Sequence Changes in a Nanobody Against an NMDAR2C-Annotated Protein from Verrucomicrobiota

The target is a protein annotated as the N-methyl-D-aspartate receptor NMDAR2C subunit, from Verrucomicrobiota; the sequence used may be one domain of it.

Target sequence: MDWYVRLSAAYSETHRYYHNQQHIFECLAEFASARCLARQPGIVDLALWFHDAVYDPRSSDNEERSAELAQRSCADAGLSQDAARTVAQLVMATKTHECTGDLDAAMMVDVDLSILGRDVDRFCEYERQIRQEYAWVPDPIFASKRAEILNRFLSRPRLFTTDWFFRKYELQARQNLELSIQNLTSSLA

The binder is a nanobody, a single antibody domain that reaches its target mainly through three loops, CDR1 to CDR3. Its residues are numbered sequentially along the chain, not by an antibody scheme.

Starting design: QVKLQQSGGGLVQPGGSLRLSCAASESIFRLDSMGWYRQAPGNQRELVATILSYGRLYYADSVKGRFTISRDNAKNTVYLQMNNLEPGDTAVYYCNLYRTRGYKIGDEYWGQGTQVTVSS

Computed backbone of the complex, before any changes:
């Protein structure tokens, strides 16, 4: 498959510390455990494969370009135009991490956010991986901005929209975020 | 799209003072980080001073006590007052703004650069 070779190369790029092949496999594994709850699980699988296909931490249009690549690749591989468009729409859902009530979009977002609720060792590794992807941002600016983002997550009534991921990860995710914010804000002192 | 317009700078003797200004084309949000970098020839760009979220101030060790960063919200402008200038402060000074976008670090905007030269 031409798109498989292309994605494997993209997810092996040296600037990707978190947004690499490991991230994609983790997302697919998380979705596999909840697959029966999705309306179109094959479409969600494809969307997960493509959702970070284009990734530059300095760019603001990664998700749009990933969605465009997904739509073209799926259409070229023989999916209907409607199915290819749905894959692209699910990729776009990961840009805001907010959904409008569509079940498969909610699954997509919750899978992408599931890293926040992993055990402390994996979460700390994820945090180091993110820091490395933003190595170009000076420490005081990174700590300030990252803490703001994590506080924005905590301000939400729920981090996870689906009941499956909420029961699985909500409590641990909130604990992980609180720990990270504490560490970030103490480094600013 | 935020545009940053810099002014100030120039040539000054050691021990002298200069004031740099950076005006944003739109309102600066309380959560924005806005400040100054500098780049001497052959060196990487380095953070000098910045106003972080909620007005928290940061200064590089090399400029503490000599430089003061301030903001005029009514004018959407950040200032860098540079006192007791040394030859080592010679560089192009760049205004920078980081604006958080959703749940990502967000967009980075740069001014055009202003030359500061400290020579005897």
């Amino acid at each position: 498959m031409d798109w498989y070779v292309r994605l494997s190369a993209a997810y092996s790029e040296t600037h990707r510390y978190y947004h690499n092949q490991q991230h994609i496999f983790e997302c697919l594994a998380e979705f596999a455990s909840a697959r029966c709850l999705a309306r179109q699980p094959g479409i969600v699988d494809l969307a997960l494969w493509f959702h970070d296909a284009v990734y530059d931490p300095r760019s603001s249009d990664n998700e749009e370009r990933s969605a465009e690549l997904a739509q073209r690749s799926c259409a070229d591989a023989g999916l209907s135009q409607d199915a290819a468009r749905t894959v692209a729409q699910l990729v776009m859902a990961t840009k805001t991490h907010e959904c409008t009530g569509d079940l498969d979009a909610a699954m997509m977002v919750d899978v992408d956010l599931s890293i926040l609720g992993r055990d402390v060792d994996r979460f700390c590794e994820y945090e180091r991986q993110i820091r490395q992807e933003y190595a170009w941002v000076p420490d005081p600016i990174f700590a300030s901005k990252r803490a703001e983002i994590l506080n924005r997550f905590l301000s939400r009534p729920r981090l996870f929209t689906t009941d499956w991921f909420f029961r699985k990860y909500e409590l641990q995710a909130r604990q992980n975020l609180e720990l990270s914010i504490q560490n970030l804000t103490s480094s600013l002192a | 799209q935020v545009k940053l317009q810099q002014s100030g700078g120039g040539l000054v003797q050691p021990g002298g003072s200069l004031r740099l200004s950076c005006a944003a084309s739109e309102s600066i949000f309380r959560l924005d980080s806005m400040g100054w970098y500098r780049q001497a020839p052959g060196n990487q760009r380095e953070l000098v001073a910045t106003i972080l979220s909620y007005g928290r101030l940061y200064y590089a060790d090399s400029v503490k006590g000599r430089f003061t960063i301030s903001r005029d919200n009514a004018k959407n402008t950040v200032y860098l007052q540079m006192n007791n200038l040394e030859p080592g402060d010679t560089a192009v000074y760049y205004c920078n703004l980081y604006r958080t976008r959703g749940y990502k670090i967000g967009d980075e905007y740069w001014g055009q650069g202003t030359q500061v030269t400290v020579s005897s």

All structures here are computed. No laboratory measurement was made, so each effect is called from how a structure prediction model scores the interface.

In the starting model, the binder sits on a mostly helical face of the target. Binder residues L47 and L52 pack around the target's P138, P140 and I141, with Y58 on P140. In CDR1, the backbone of L31 hydrogen-bonds to the target's K145. CDR3 supplies most of the rest: Y98 packs on W136, V137 and I141, T100 hydrogen-bonds to K145 and E148, Y103 packs on I149, R152 and F153, and I105 packs on Y134, F142 and K145. At the edges, K104 forms a salt bridge with the target's E63, and E108 forms one with R58.

1. The first trial combines R56F in CDR2 with T100K in CDR3. It seems that this pair, when placed in the starting design, is strongly unfavorable to predicted binding, so the start remains the best design so far. R56 packs on the target's L188, while T100 hydrogen-bonds to K145 and E148 and packs on I149. The variant has no reliable modelled pose, so its new contacts cannot be read. One plausible factor is that K100 brings a positive charge close to the target's own K145.

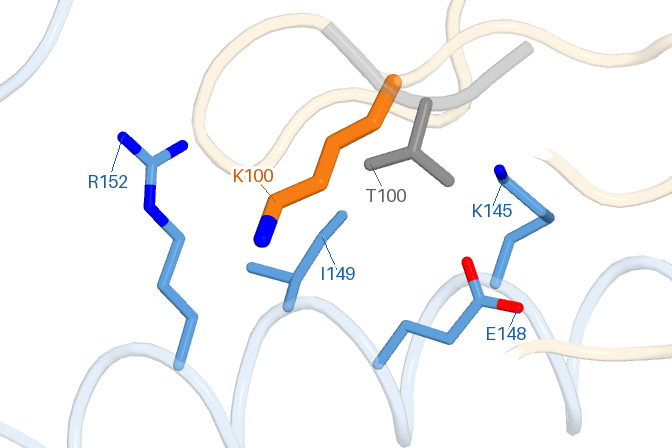
Close-up of T100K, with the old side chain in gray, the new one in orange and target residues K145, E148, I149 and R152 in blue. Only one of the repeated predictions is pictured each time, with dashes for its possible hydrogen bonds; the description keeps to bonds found in a majority of the models.

2. D32S, L52R and G102Y are introduced together. They yield a binder that, compared to the best design so far, is predicted to grip the target far less firmly, and they are dropped. D32 lies near the target's K145, L52 packs on P140, I141 and S144, and the backbone of G102 hydrogen-bonds to R152. Again the model settles on no dependable pose. L52R probably contributes, since it puts a charge where leucine meets nonpolar residues, but the trial does not separate the three.

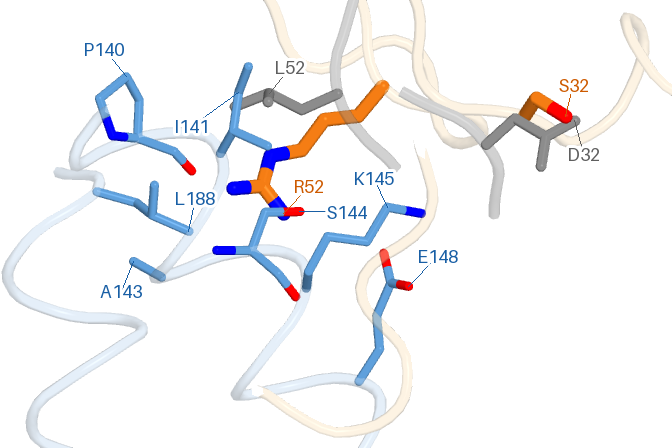
Close-up of L52R and D32S, laid onto the earlier design's pose, with target residues P140, I141, A143, S144, K145, E148 and L188.

3. This trial pairs Y98L with K104R, both in CDR3. Once they are introduced, the predicted interaction between this binder and the target strengthens, and both are carried forward. L98 still packs on the target's W136 and V137, exchanges I141 for K145, and keeps its backbone hydrogen bond to K145. R104 keeps the salt bridge with E63. Elsewhere, T50 now packs on I141, Y103 on E98, and D107 hydrogen-bonds to S60. A smaller nonpolar side chain may suit position 98, though the gain belongs to the pair.

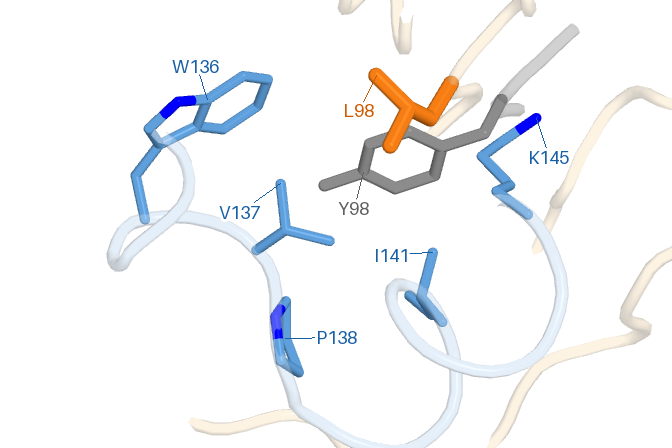
Close-up of Y98L, with target residues W136, V137, P138, I141 and K145.

4. R101V and D107P come next, also in CDR3. Together they leave the predicted hold of the binder on the target, versus the best design so far, tighter, and they are kept. R101 has no steady contact, and V101 only grazes the target's K95. P107 replaces the hydrogen bond of D107 to S60 with packing on the same residue. Removing a positive charge from the neighborhood of K95 may help, but the contacts explain the gain only weakly.

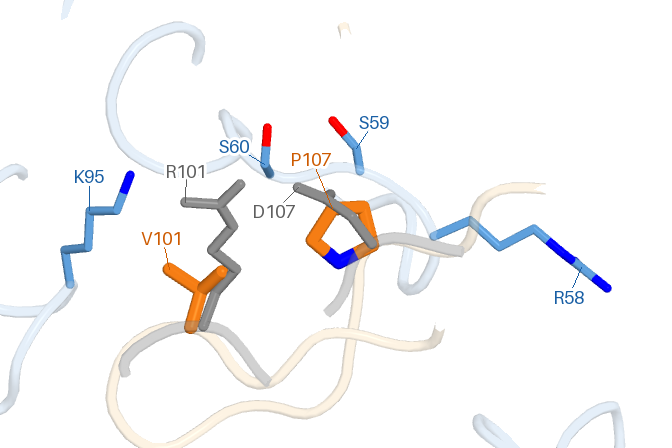
Close-up of D107P and R101V, with target residues R58, S59, S60 and K95.

5. L98K, T100K and Y103F are tried as a set. It seems that the set, when placed in the best design so far, is strongly unfavorable to predicted binding, and it is rejected. L98 packs on the target's W136, V137 and K145, T100 on I149, and Y103 on a group that includes I149, R152 and F153. In the new model the loop has moved: K98 packs on Q182, K100 pairs with E178, and F103 packs on S155, R156 and P157. L31 and Y54 lose their contacts with E148, and L31 also loses K145. Two added lysines are probably poorly suited to a site that already presents K145.

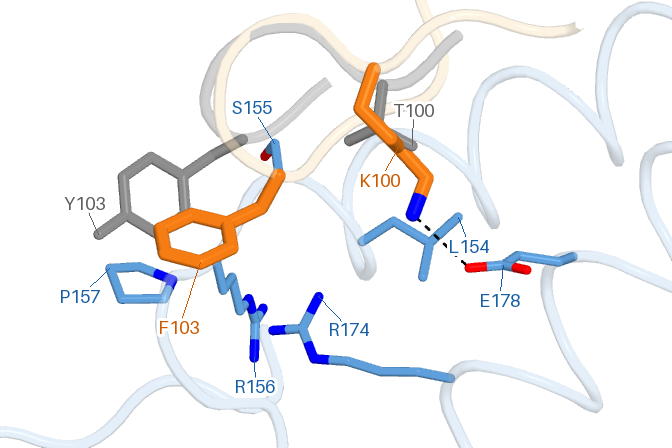
Close-up of Y103F and T100K, with the old binder laid onto the new pose and target residues L154, S155, R156, P157, R174 and E178.

6. Y58I in CDR2 is joined by T100S in CDR3. The pair yields a binder that, compared to the best design so far, is predicted to grip the target less firmly, and it goes no further. I58 still packs on the target's P140, and S100 keeps the hydrogen bond to K145 but no longer packs on I149. L31 also loses E148 and L98 loses V137, despite new contacts from S53, I105 and P107. The methyl group that serine lacks may account for the lost packing at 100.

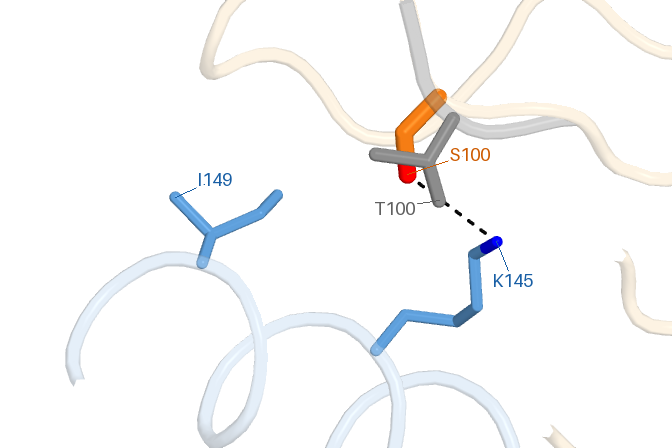
Close-up of T100S, with target residues K145 and I149.

7. F29S, R56K and E108D are made together, one in each CDR. Once they are introduced, the predicted interaction between this binder and the target strengthens, and all three are carried forward. Residue 29 has no steady contact before or after. K56 only grazes the target's L188, on which R56 packs. D108 keeps both the salt bridge with R58 and the packing on W136, as expected when one acid replaces another. P107 also gains S59. These small changes do not really explain the improvement.

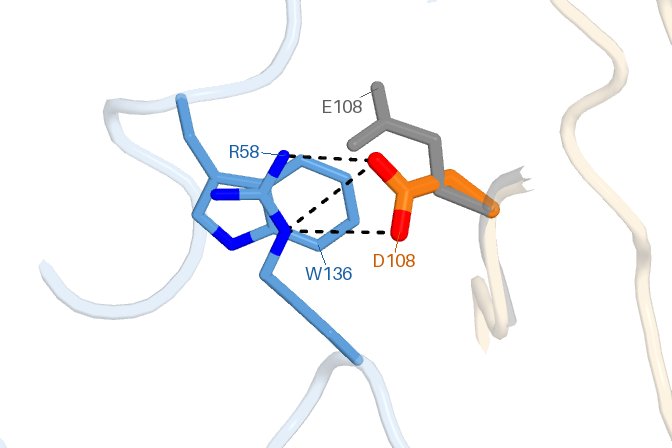
Close-up of E108D, with target residues R58 and W136.

8. R99W and P107N, both in CDR3, follow. They leave the predicted hold of the binder on the target, versus the best design so far, looser, and neither is kept. W99, like R99, only brushes the target's K145. N107 keeps S59 and S60 and adds R58, while S53 gains hydrogen bonds to S144 and the side chain of K56 gains one to the backbone of L188. The contact list thus grows while the prediction worsens, and it offers no explanation.

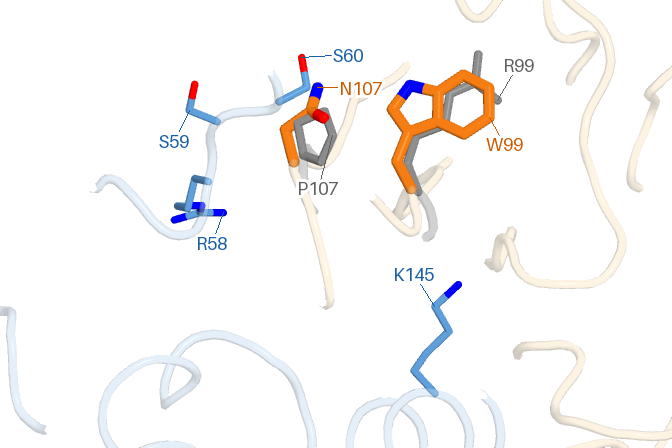
Close-up of P107N and R99W, with target residues R58, S59, S60 and K145.

9. L31V, T100S and G106A form the next set. It seems that the set, when placed in the best design so far, is unfavorable to predicted binding, and the design stays as it was. V31 retains its backbone hydrogen bond to the target's K145 and its packing on E148. A106 gains packing on R58. S100 keeps its hydrogen bond to K145 but again loses I149, the only listed loss, which may matter here.

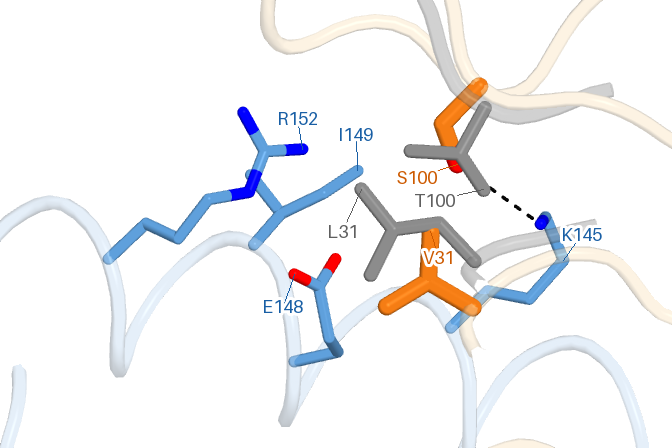
Close-up of T100S and L31V, with target residues K145, E148, I149 and R152.

10. Y58L is combined with L98Q. The pair yields a binder that, compared to the best design so far, is predicted to grip the target less firmly, and it is set aside. L58 still packs on the target's P140. Q98 keeps W136, K145 and its backbone hydrogen bond, but loses V137. Nearby, L47 loses P138 and I141, and L52 loses I141; new contacts from V101, R104 and P107 do not compensate in the prediction. A polar side chain at 98 probably suits this nonpolar patch less well than leucine.

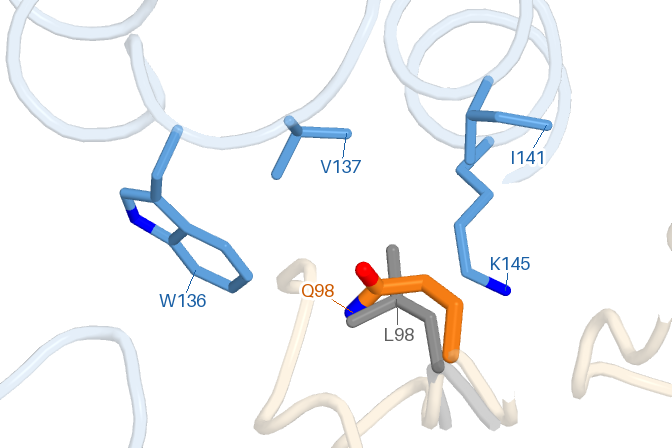
Close-up of L98Q, with target residues W136, V137, I141 and K145.

11. G102F, R104K and I105W all fall in CDR3. Once they are introduced, the predicted interaction between this binder and the target weakens greatly, and they are discarded. F102 packs on the target's T96 but loses the backbone hydrogen bond to R152. K104 keeps its salt bridge with E63. W105 still packs on Y134, F142 and K145 and adds R146, yet its backbone bond to Y134 is gone. The bulk added at 102 and 105 may disturb the loop's fit.

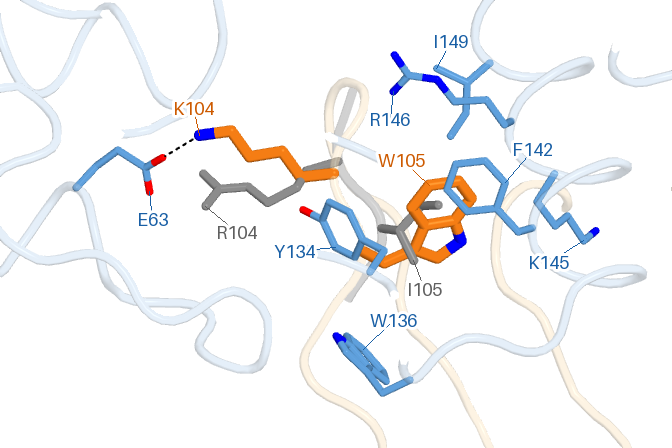
Close-up of I105W and R104K, with target residues E63, Y134, W136, F142, K145, R146 and I149.

12. L98Y, R104T and I105T are placed together. They leave the predicted hold of the binder on the target, versus the best design so far, much looser, and the design is unchanged. L98 packs on the target's W136, V137 and K145, R104 pairs with E63, and I105 packs on Y134, F142 and K145. No trustworthy pose emerges for the variant. A likely factor is that T104 has no charge with which to answer E63, although the three mutations are not separated.

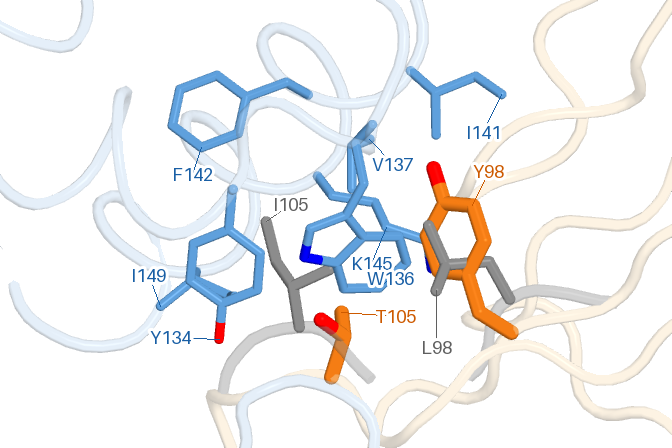
Close-up of I105T and L98Y, laid onto the earlier design's pose, with target residues Y134, W136, V137, I141, F142, K145 and I149.

13. L52Y in CDR2 is paired with Y103D in CDR3. It seems that the pair, when placed in the best design so far, is unfavorable to predicted binding, and it is not adopted. Y52 keeps the target's S144 but loses I141, as does L47. D103 gains a salt bridge with R156 and a hydrogen bond to H97, but gives up E98, I149 and R152. R104 loses its salt bridge with E63. The smaller, charged aspartate probably cannot replace the broad packing of tyrosine.

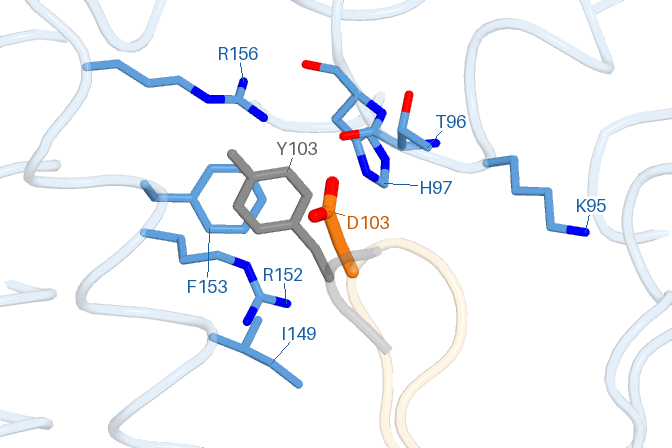
Close-up of Y103D, with target residues K95, T96, H97, I149, R152, F153 and R156.

14. L52D and I105R are introduced as a pair. They yield a binder that, compared to the best design so far, is predicted to grip the target far less firmly, and they are abandoned. L52 packs on the target's I141 and S144, and I105 on Y134, F142 and K145. The variant's pose is too uncertain to interpret. Both mutations put a charge where a nonpolar side chain packs, which is the likely difficulty.

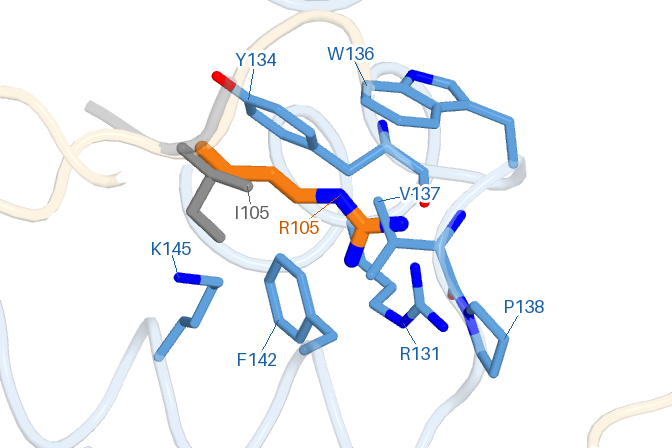
Close-up of I105R, laid onto the earlier design's pose, with target residues R131, Y134, W136, V137, P138, F142 and K145.

15. D32Y and S33A are both in CDR1. Once they are introduced, the predicted interaction between this binder and the target weakens, and neither is retained. Y32 only skims the target's K145, as D32 does, while A33 packs on it. S53 and K56 gain hydrogen bonds, but L98 loses its packing and backbone hydrogen bond to K145, and T100 loses its hydrogen bond there. Removing the negative charge of D32 near K145 may be part of the cause.

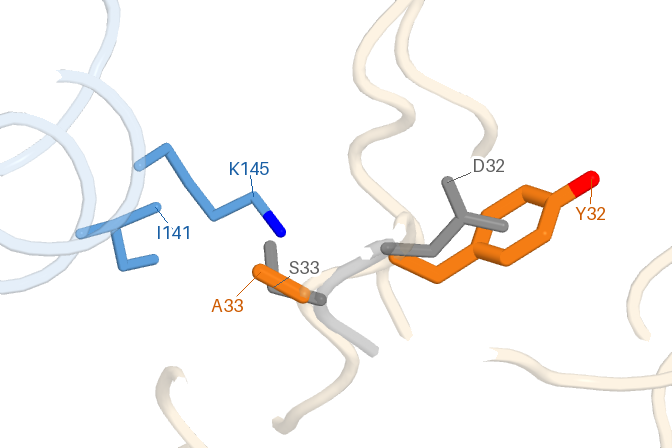
Close-up of S33A and D32Y, with target residues I141 and K145.

The best design overall is therefore the one reached in trial 7, which carries F29S, R56K, Y98L, R101V, K104R, D107P and E108D. It is predicted to bind far better than the starting design, with a confidently modelled interface.

Final design: QVKLQQSGGGLVQPGGSLRLSCAASESISRLDSMGWYRQAPGNQRELVATILSYGKLYYADSVKGRFTISRDNAKNTVYLQMNNLEPGDTAVYYCNLLRTVGYRIGPDYWGQGTQVTVSS

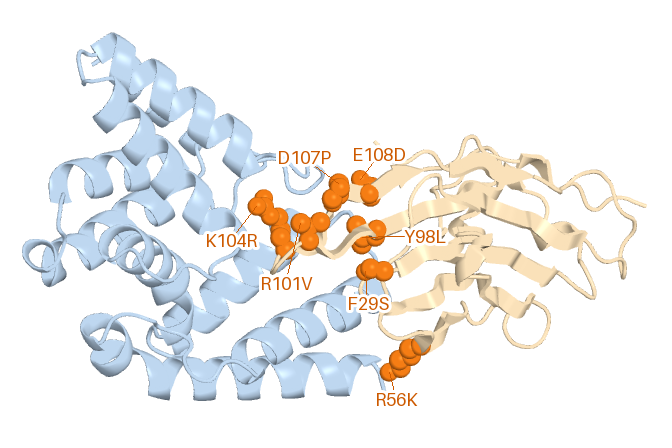
The whole final complex, with the target in pale blue, the binder in pale orange and the side chains that differ from the start as orange spheres.

What this target wants from a binder, as far as the predictions show, is a nonpolar center held by polar and charged contacts around it. Around the target's W136, V137, P138 and I141, they favor leucine at binder positions 52 and 98. Arginine, aspartate and tyrosine at 52 all appear in weaker variants, as do lysine, glutamine and a return to tyrosine at 98. Isoleucine is favored at 105, beside Y134 and F142, where tryptophan, threonine and arginine all accompany large losses.

Threonine suits position 100, where it both hydrogen-bonds to K145 and packs on I149; serine keeps only the first contact, and lysine accompanies large losses. Tyrosine is favored at 103 and 58, and glycine at 102, where both aromatic replacements coincide with large losses. The charged edges call for a basic residue at 104 to meet E63 and an acidic one at 108 to meet R58. An acid at 32, near K145, also seems worth keeping.

The predictions advise against placing charge in the nonpolar center, adding positive charge near K145, or crowding position 102. Because every trial combines mutations, these preferences remain inferences about positions, not isolated effects. Nor is a longer contact list a safe guide, since trial 8 gains contacts and is still predicted to be weaker.